The target was an HMA domain-containing protein from Bacteroidota.

Target sequence: MNTLQFKTNINCANCVRAVTPTLNGEPAIASWQVDTENPNKVLTVTTDLSEAQVLALVADAGFQAEKA

Starting nanobody, numbered sequentially along the chain: QWQLVESGGGLVQAGGSLRLSCTASGRLISDYEIGWYRQTAGNEREWVAYIIDPTDTDYADSVKGRFTISRDNAKNTVYLQMNSLKPEDTAVYYCAAFKYEIRGSIIRVTLVSWGQGTPVTVSS

Modelled complex:
Amino acid sequence: MNTLQFKTNINCANCVRAVTPTLNGEPAIASWQVDTENPNKVLTVTTDLSEAQVLALVADAGFQAEKA
Amino acid sequence: QWQLVESGGGLVQAGGSLRLSCTASGRLISDYEIGWYRQTAGNEREWVAYIIDPTDTDYADSVKGRFTISRDNAKNTVYLQMNSLKPEDTAVYYCAAFKYEIRGSIIRVTLVSWGQGTPVTVSS
Repeated sequence: MNTLQFKTNINCANCVRAVTPTLNGEPAIASWQVDTENPNKVLTVTTDLSEAQVLALVADAGFQAEKA
Repeated sequence: QWQLVESGGGLVQAGGSLRLSCTASGRLISDYEIGWYRQTAGNEREWVAYIIDPTDTDYADSVKGRFTISRDNAKNTVYLQMNSLKPEDTAVYYCAAFKYEIRGSIIRVTLVSWGQGTPVTVSS
């Protein structure tokens, strides 16, 4: 498994709650974290998924991400 | 070793009810956030409900008002009461446990375990 990092617009506790069902529902994601006070709102994901697959999951949840 | 085991699935007529159980062994289920998901063949798992504590629950829009998640810590079990079942509720239902850790502004979520799934079929 690899650790991937993304700049995101996940900027508050409600935003984290909104993305949670999508990220938690993907069995290939072993863990994830968000630092909402970081200027870039960095999402860190531990997974065998590709960067493109994680970007698609974040978009499906209604948020924006780009490789950090 | 920690395991989650779902039970209570089966065949039921539309409009009927089922209660699914998610029982933990080896650890206290009260230490974890518990979610229910469902999956049909060839599709991704769809979120159904979460329970944070006995009073903090959330549901997918498609099941609100029909499904109720609850926790019985004495039995180390989380329940999903499914009422007014529809054919579109037909799926394999999974429970999953997650550990949430909060350090300052950082929220970290770790997948602990998925159950094996319990099939539910709702006939028209």

Every structure and binding outcome here was computed, and none was measured.

## Variant 1

With F98M, S105G and R108K in place, the target was predicted to be engaged far worse than by the starting design. In the binder's CDR3, F98 had rested against target N24, which methionine only grazed. G105 kept a backbone hydrogen bond to target T36 but lost serine's contacts with target D35 and E37, while K108 lay against target Q33 as arginine had. Binder L111 also lost its backbone bond to target A30. No single mutation could be blamed, and the starting sequence remained the working design.

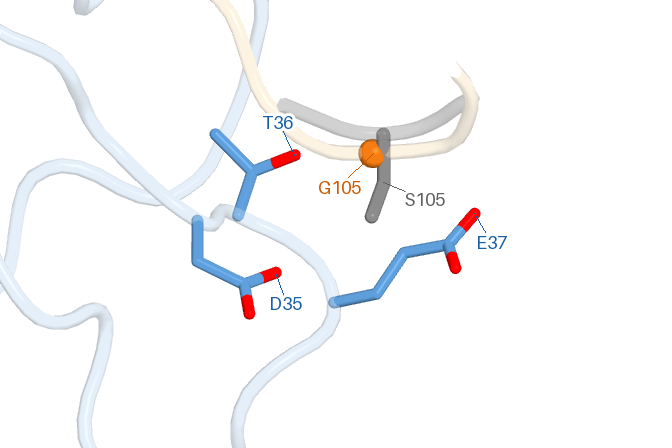
S105G beside target D35, T36 and E37, with the old side chain gray, the new one orange and target residues blue. In every panel, a dashed line is a polar contact in that particular model; the text counts only contacts that most of the models share.

## Variant 2

I'd call I34V with R108S neutral for predicted binding. Binder position 34, in CDR1, had no lasting contact with the target before or after. S108 replaced arginine's packing against target Q33 with a hydrogen bond, suggesting that a long, charged side chain was dispensable there. Neither mutation was kept.

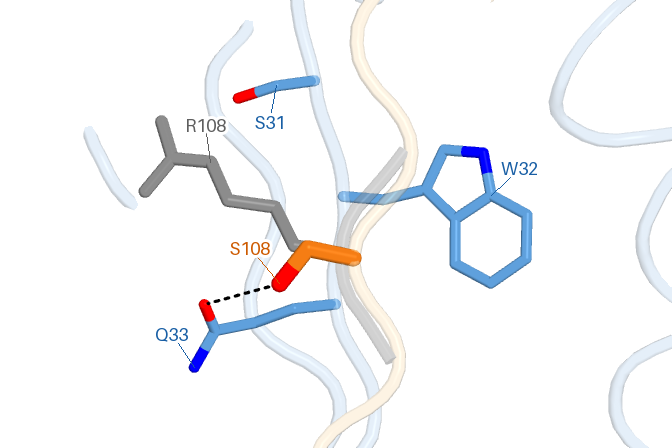
R108S beside target S31, W32 and Q33.

## Variant 3

When Y100N, S105N and R108I were present, the binder's modelled hold on the target loosened. Binder Y100 had hydrogen-bonded to target N24, which the shorter asparagine apparently could not reach. N105 still touched target E37 but lost the bonds to target D35 and T36, while I108 preserved the packing against target Q33. The missing bonds may have contributed, and the variant was dropped.

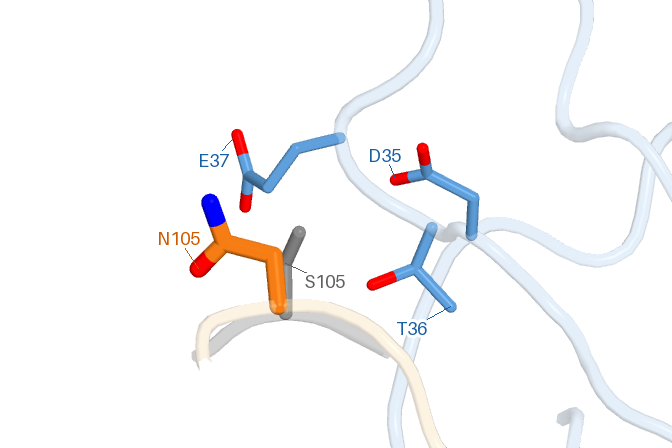
S105N beside target D35, T36 and E37.

## Variant 4

F98V, I107L and T110I on the binder sent predicted binding far below that of the working design. The original residues had packed against target N24, V16 and S31, respectively, and the backbone of I107 had paired with target V34. The variant could not be placed reliably on the target, so there were no new contacts to explain the loss. It was discarded.

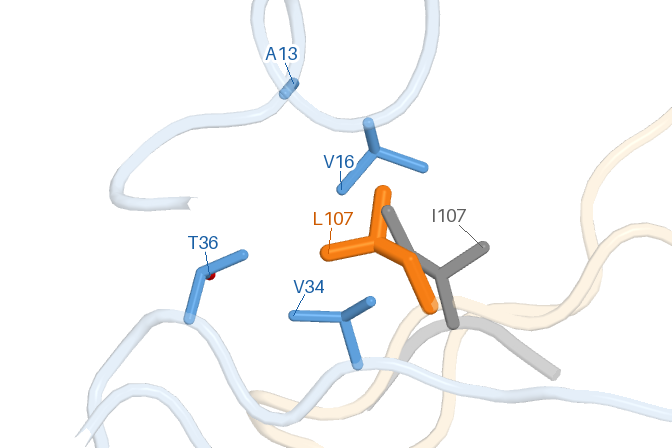
I107L among target A13, V16, V34 and T36.

## Variant 5

With F98N, S105G and L111F in place, modelled engagement was worse than for the working design. N98 left target N24 and only brushed target T20, G105 retained the backbone bond to target T36, and F111 lost the one to target A30. The binder shifted, gaining a salt bridge from its E33 to target R17 while its framework residues Y37 and W47 gave up contacts around target P21 and G25. The new charge pair evidently did not compensate, and the working design stood.

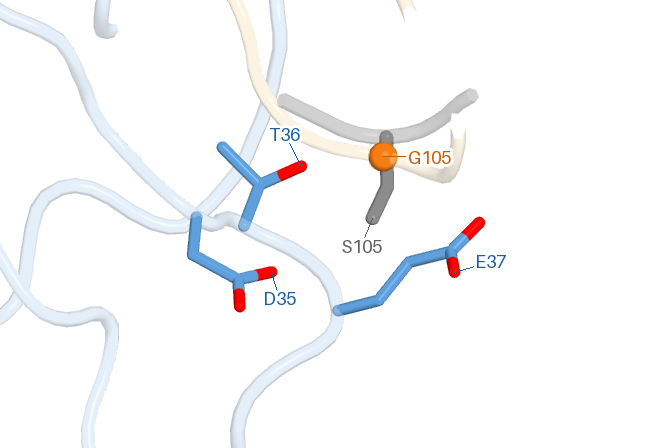
S105G near target D35, T36 and E37.

## Variant 6

I'd call S105D, I107L and T110D together a draw for computed binding. D105 lost serine's hydrogen bonds and put a negative charge near target E37. L107 kept the backbone bond to target V34 without packing against target V16, and D110 only skimmed target A30 and S31. Binder R108 gained a hydrogen bond to target S31, but the contacts did not fully explain why these losses were tolerated. Nothing was carried forward.

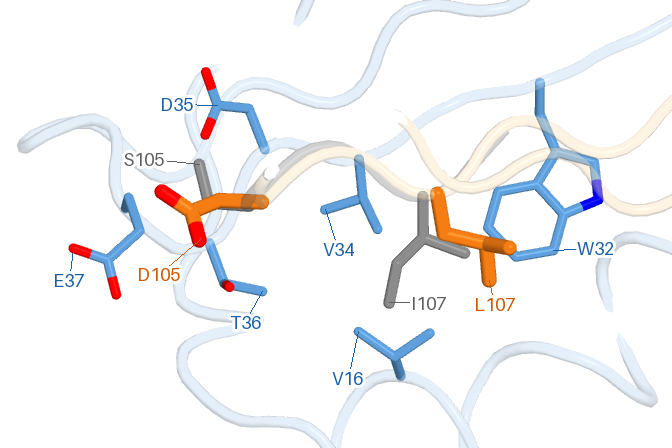
S105D and I107L with target V16, V34, D35, T36 and E37.

## Variant 7

Once I106Q and V109L were present, the predicted hold loosened sharply. Binder I106 had lain across target Q33 and D35, while V109 had packed against target W32 and paired with its backbone. Both were beta-branched residues, which suit extended strands, so replacing them may have disturbed that pairing. No reliable complex emerged to check this idea, and the pair was dropped.

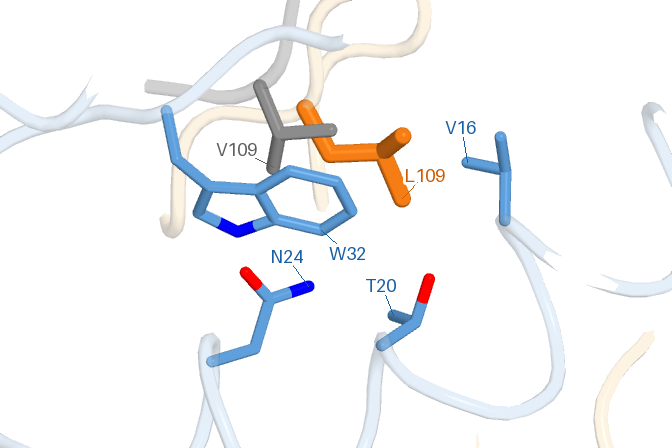
V109L among target V16, T20, N24 and W32.

## Variant 8

I106R and L111Y on the binder brought computed binding far below the working design's. They replaced aliphatic residues that had met the target's strand at Q33 and D35, and at A30, respectively. With no trustworthy placement of the variant, the effects of added charge and bulk could not be separated. The working design was unchanged.

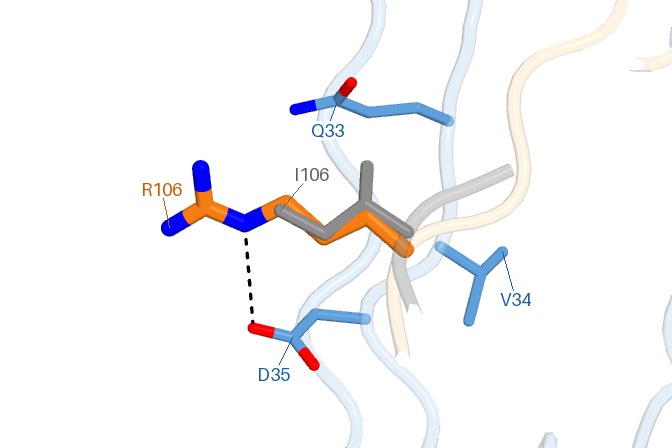
I106R beside target Q33, V34 and D35.

## Variant 9

With I106Y and I107Y in place, the target was predicted to be engaged better than by the working design. Y106 packed against target Q33 and hydrogen-bonded to it, though it no longer touched target D35. Y107 kept isoleucine's contacts with target V16 and V34 and also reached target A13 and T36. Its larger ring plausibly filled more of the space between the target's helix and the loop following its strand. Both mutations entered the working design.

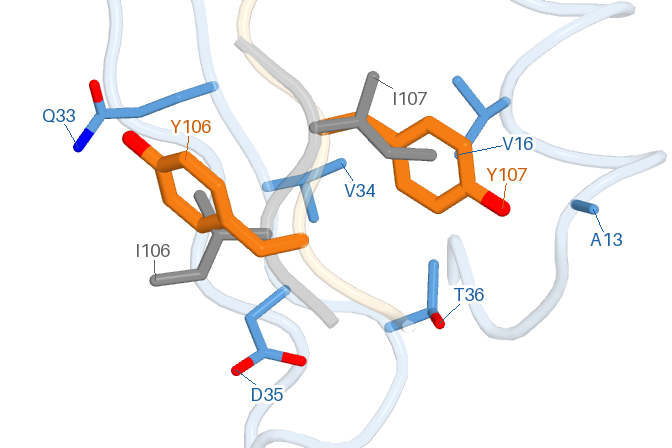
I106Y and I107Y with target A13, V16 and Q33 through T36.

## Variant 10

I'd call D56E, F98Q and Y107M a heavy loser for predicted binding. In the working design, CDR2 residue D56 formed a salt bridge with target R17, F98 lay against target N24, and Y107 spanned target A13, V16 and T36. Removing both rings while lengthening the acid may have spoiled the fit, but the modelled complex was too uncertain to show how. The variant was set aside.

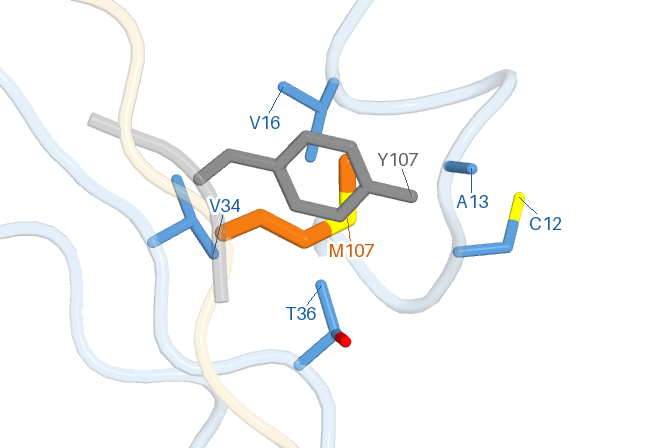
Y107M among target C12, A13, V16, V34 and T36.

## Variant 11

When F98W, Y107L and L111D were present, the computed hold became far looser. W98 touched target T20 as well as N24, but L107 no longer reached target T36, and D111 lost leucine's packing and backbone bond at target A30. A carboxylate was probably a poor partner for that alanine. Binder Y50 also lost its bond to target N24, and the salt bridge to target R17 passed from binder D56 to E33. The combination was not kept.

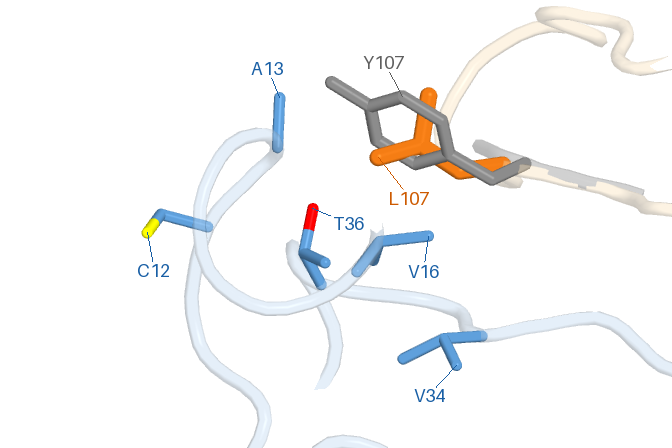
Y107L among target C12, A13, V16, V34 and T36.

## Variant 12

F98W, S105G and R108S on the binder raised predicted binding above that of the working design. W98 packed against target N24 as phenylalanine had, with a broader ring. G105 kept the backbone bonds to target T36 while giving up target D35 and E37, and S108 only grazed target W32 and Q33, the latter previously bonded to arginine. Binder Y106 gained packing against target D35 but lost its bond to Q33. These contacts did not readily explain the gain. All three mutations joined the working design.

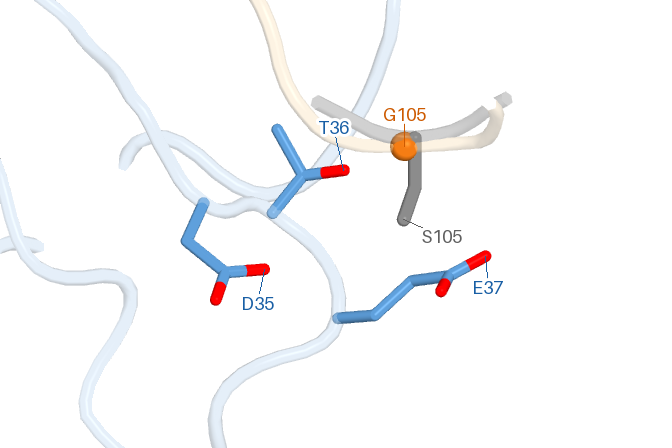
S105G next to target D35, T36 and E37.

## Variant 13

With E33D, I52D and Y106I in place, modelled engagement was far worse than for the working design. Binder position 33 stayed out of steady contact, and I106 covered target Q33 and D35 as tyrosine had. D52 formed a salt bridge with target R17, which isoleucine had only brushed. The contacts left the loss unexplained, although stripping water from a new charge can cost more than a salt bridge returns. The variant was dropped.

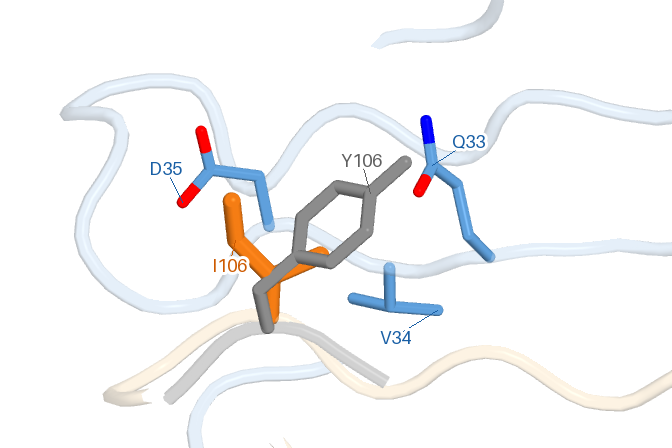
Y106I beside target Q33, V34 and D35.

## Variant 14

I'd call P54G with Y106I neutral for expected binding. Binder position 54 made no lasting target contact in either form, I106 again lay against target Q33 and D35, and binder S108 gained a hydrogen bond to target Q33. Y106I alone was therefore unlikely to have caused the previous loss. The working design stayed as it was.

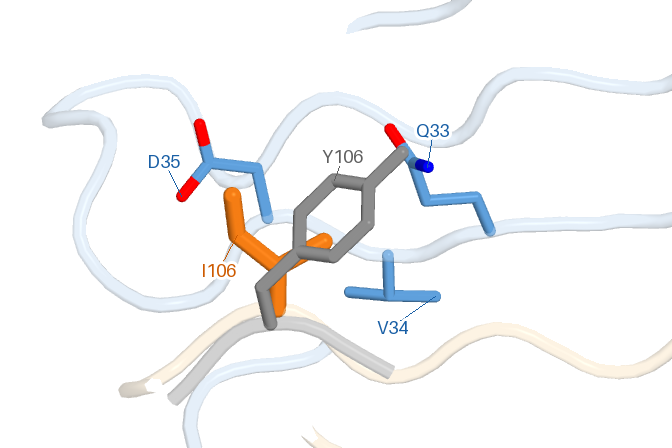
Y106I near target Q33, V34 and D35.

## Variant 15

Once Y107R and V109L were present, the modelled hold loosened greatly. R107 kept tyrosine's contacts with target A13, V16 and V34 but lost T36. L109 retained target W32 and extended to target T20 and N24. Meanwhile, binder Y37 traded its bonds to the backbone of target P21 and G25 for one to N24, and binder W114 left target G25. The larger leucine may have pushed against the helix, though its effect was not isolated. Neither mutation was retained.

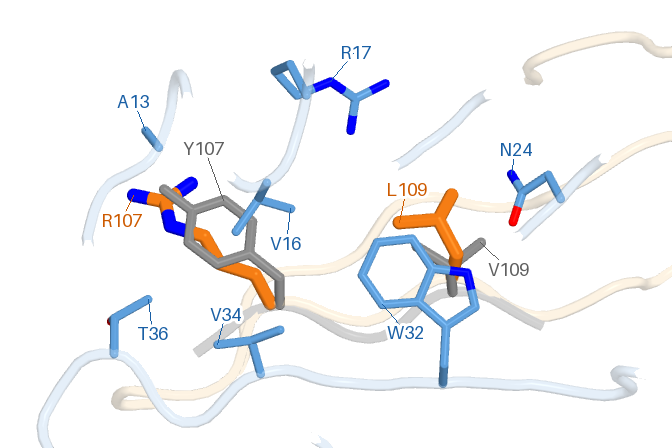
Y107R and V109L with target A13, V16, N24, W32, V34 and T36.

## Variant 16

E33D, I102R and Y106I on the binder moved predicted binding up from the working design. Binder positions 33 and 102 had no steady target contact before or after, and I106 preserved the packing against target Q33 and D35. New hydrogen bonds joined the backbone of binder G105 to target E37, and binder S108 to target Q33. R102 might have influenced the shape of CDR3 or complemented the target's acidic residues from a distance. All three mutations were carried forward, and their success left I52D the likeliest culprit in variant 13.

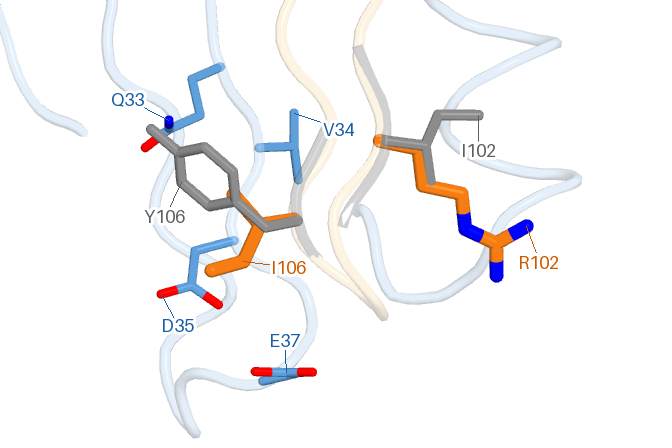
Y106I and I102R with target Q33, V34, D35 and E37.

## Variant 17

With T55G and D56G in place, the target was predicted to be engaged far worse than by the working design. Binder position 55 had no lasting contact either way, but G56 lost the salt bridge to target R17. Binder Y37 again swapped its bonds to the backbone of target P21 and G25 for one to N24. The missing charge, the flexibility of adjacent glycines, or both may have unsettled the fit against the helix. The pair was discarded.

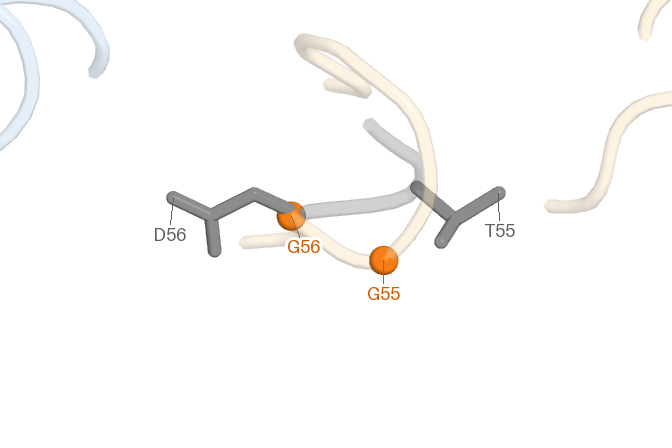
T55G and D56G, with the old binder laid onto the new pose and no target residue close enough to draw.

## What the predictions favored

The best design was variant 16, whose predicted binding was far better than that of the start. It carried E33D, F98W, I102R, S105G, I107Y and R108S, with position 106 back at isoleucine, and its interface was modelled with confidence.

Final sequence: QWQLVESGGGLVQAGGSLRLSCTASGRLISDYDIGWYRQTAGNEREWVAYIIDPTDTDYADSVKGRFTISRDNAKNTVYLQMNSLKPEDTAVYYCAAWKYERRGGIYSVTLVSWGQGTPVTVSS

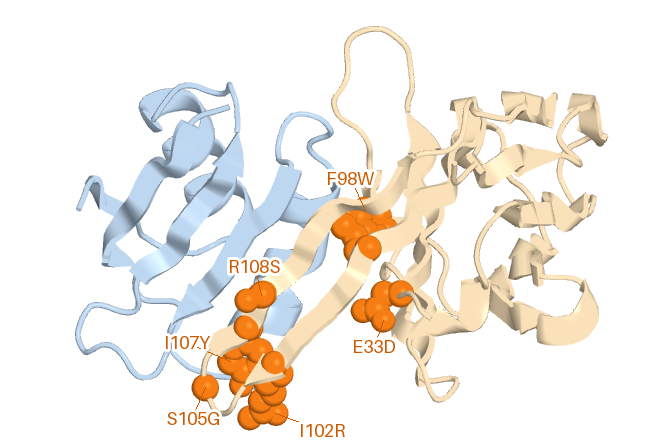
The final complex, with the target pale blue, the binder pale orange and side chains that differ from the start as orange spheres.

The predictions favored a CDR3 running along the target's strand and adjoining loop, with the backbones of binder positions 105, 107, 109 and 111 bonded to target T36, V34, W32 and A30. The preferred side chains were tyrosine at 107, reaching target A13, V16 and T36, a compact valine at 109 and leucine at 111. Binder position 106 accepted isoleucine or tyrosine, and small residues sufficed at 105 and 108.

Against the target's helix, they favored an aromatic residue at binder position 98 on target N24, and binder D56 paired with target R17. The binder's aromatic Y37, W47, Y50 and W114, never mutated, covered target T20, P21, N24 and G25.

The predictions disfavored variants with a nonaromatic residue at binder position 98, leucine at 109, an aromatic or acidic residue at 111, aspartate at 52, or glycines at 55 and 56. Each came alongside other mutations, so these cautions remained inferences.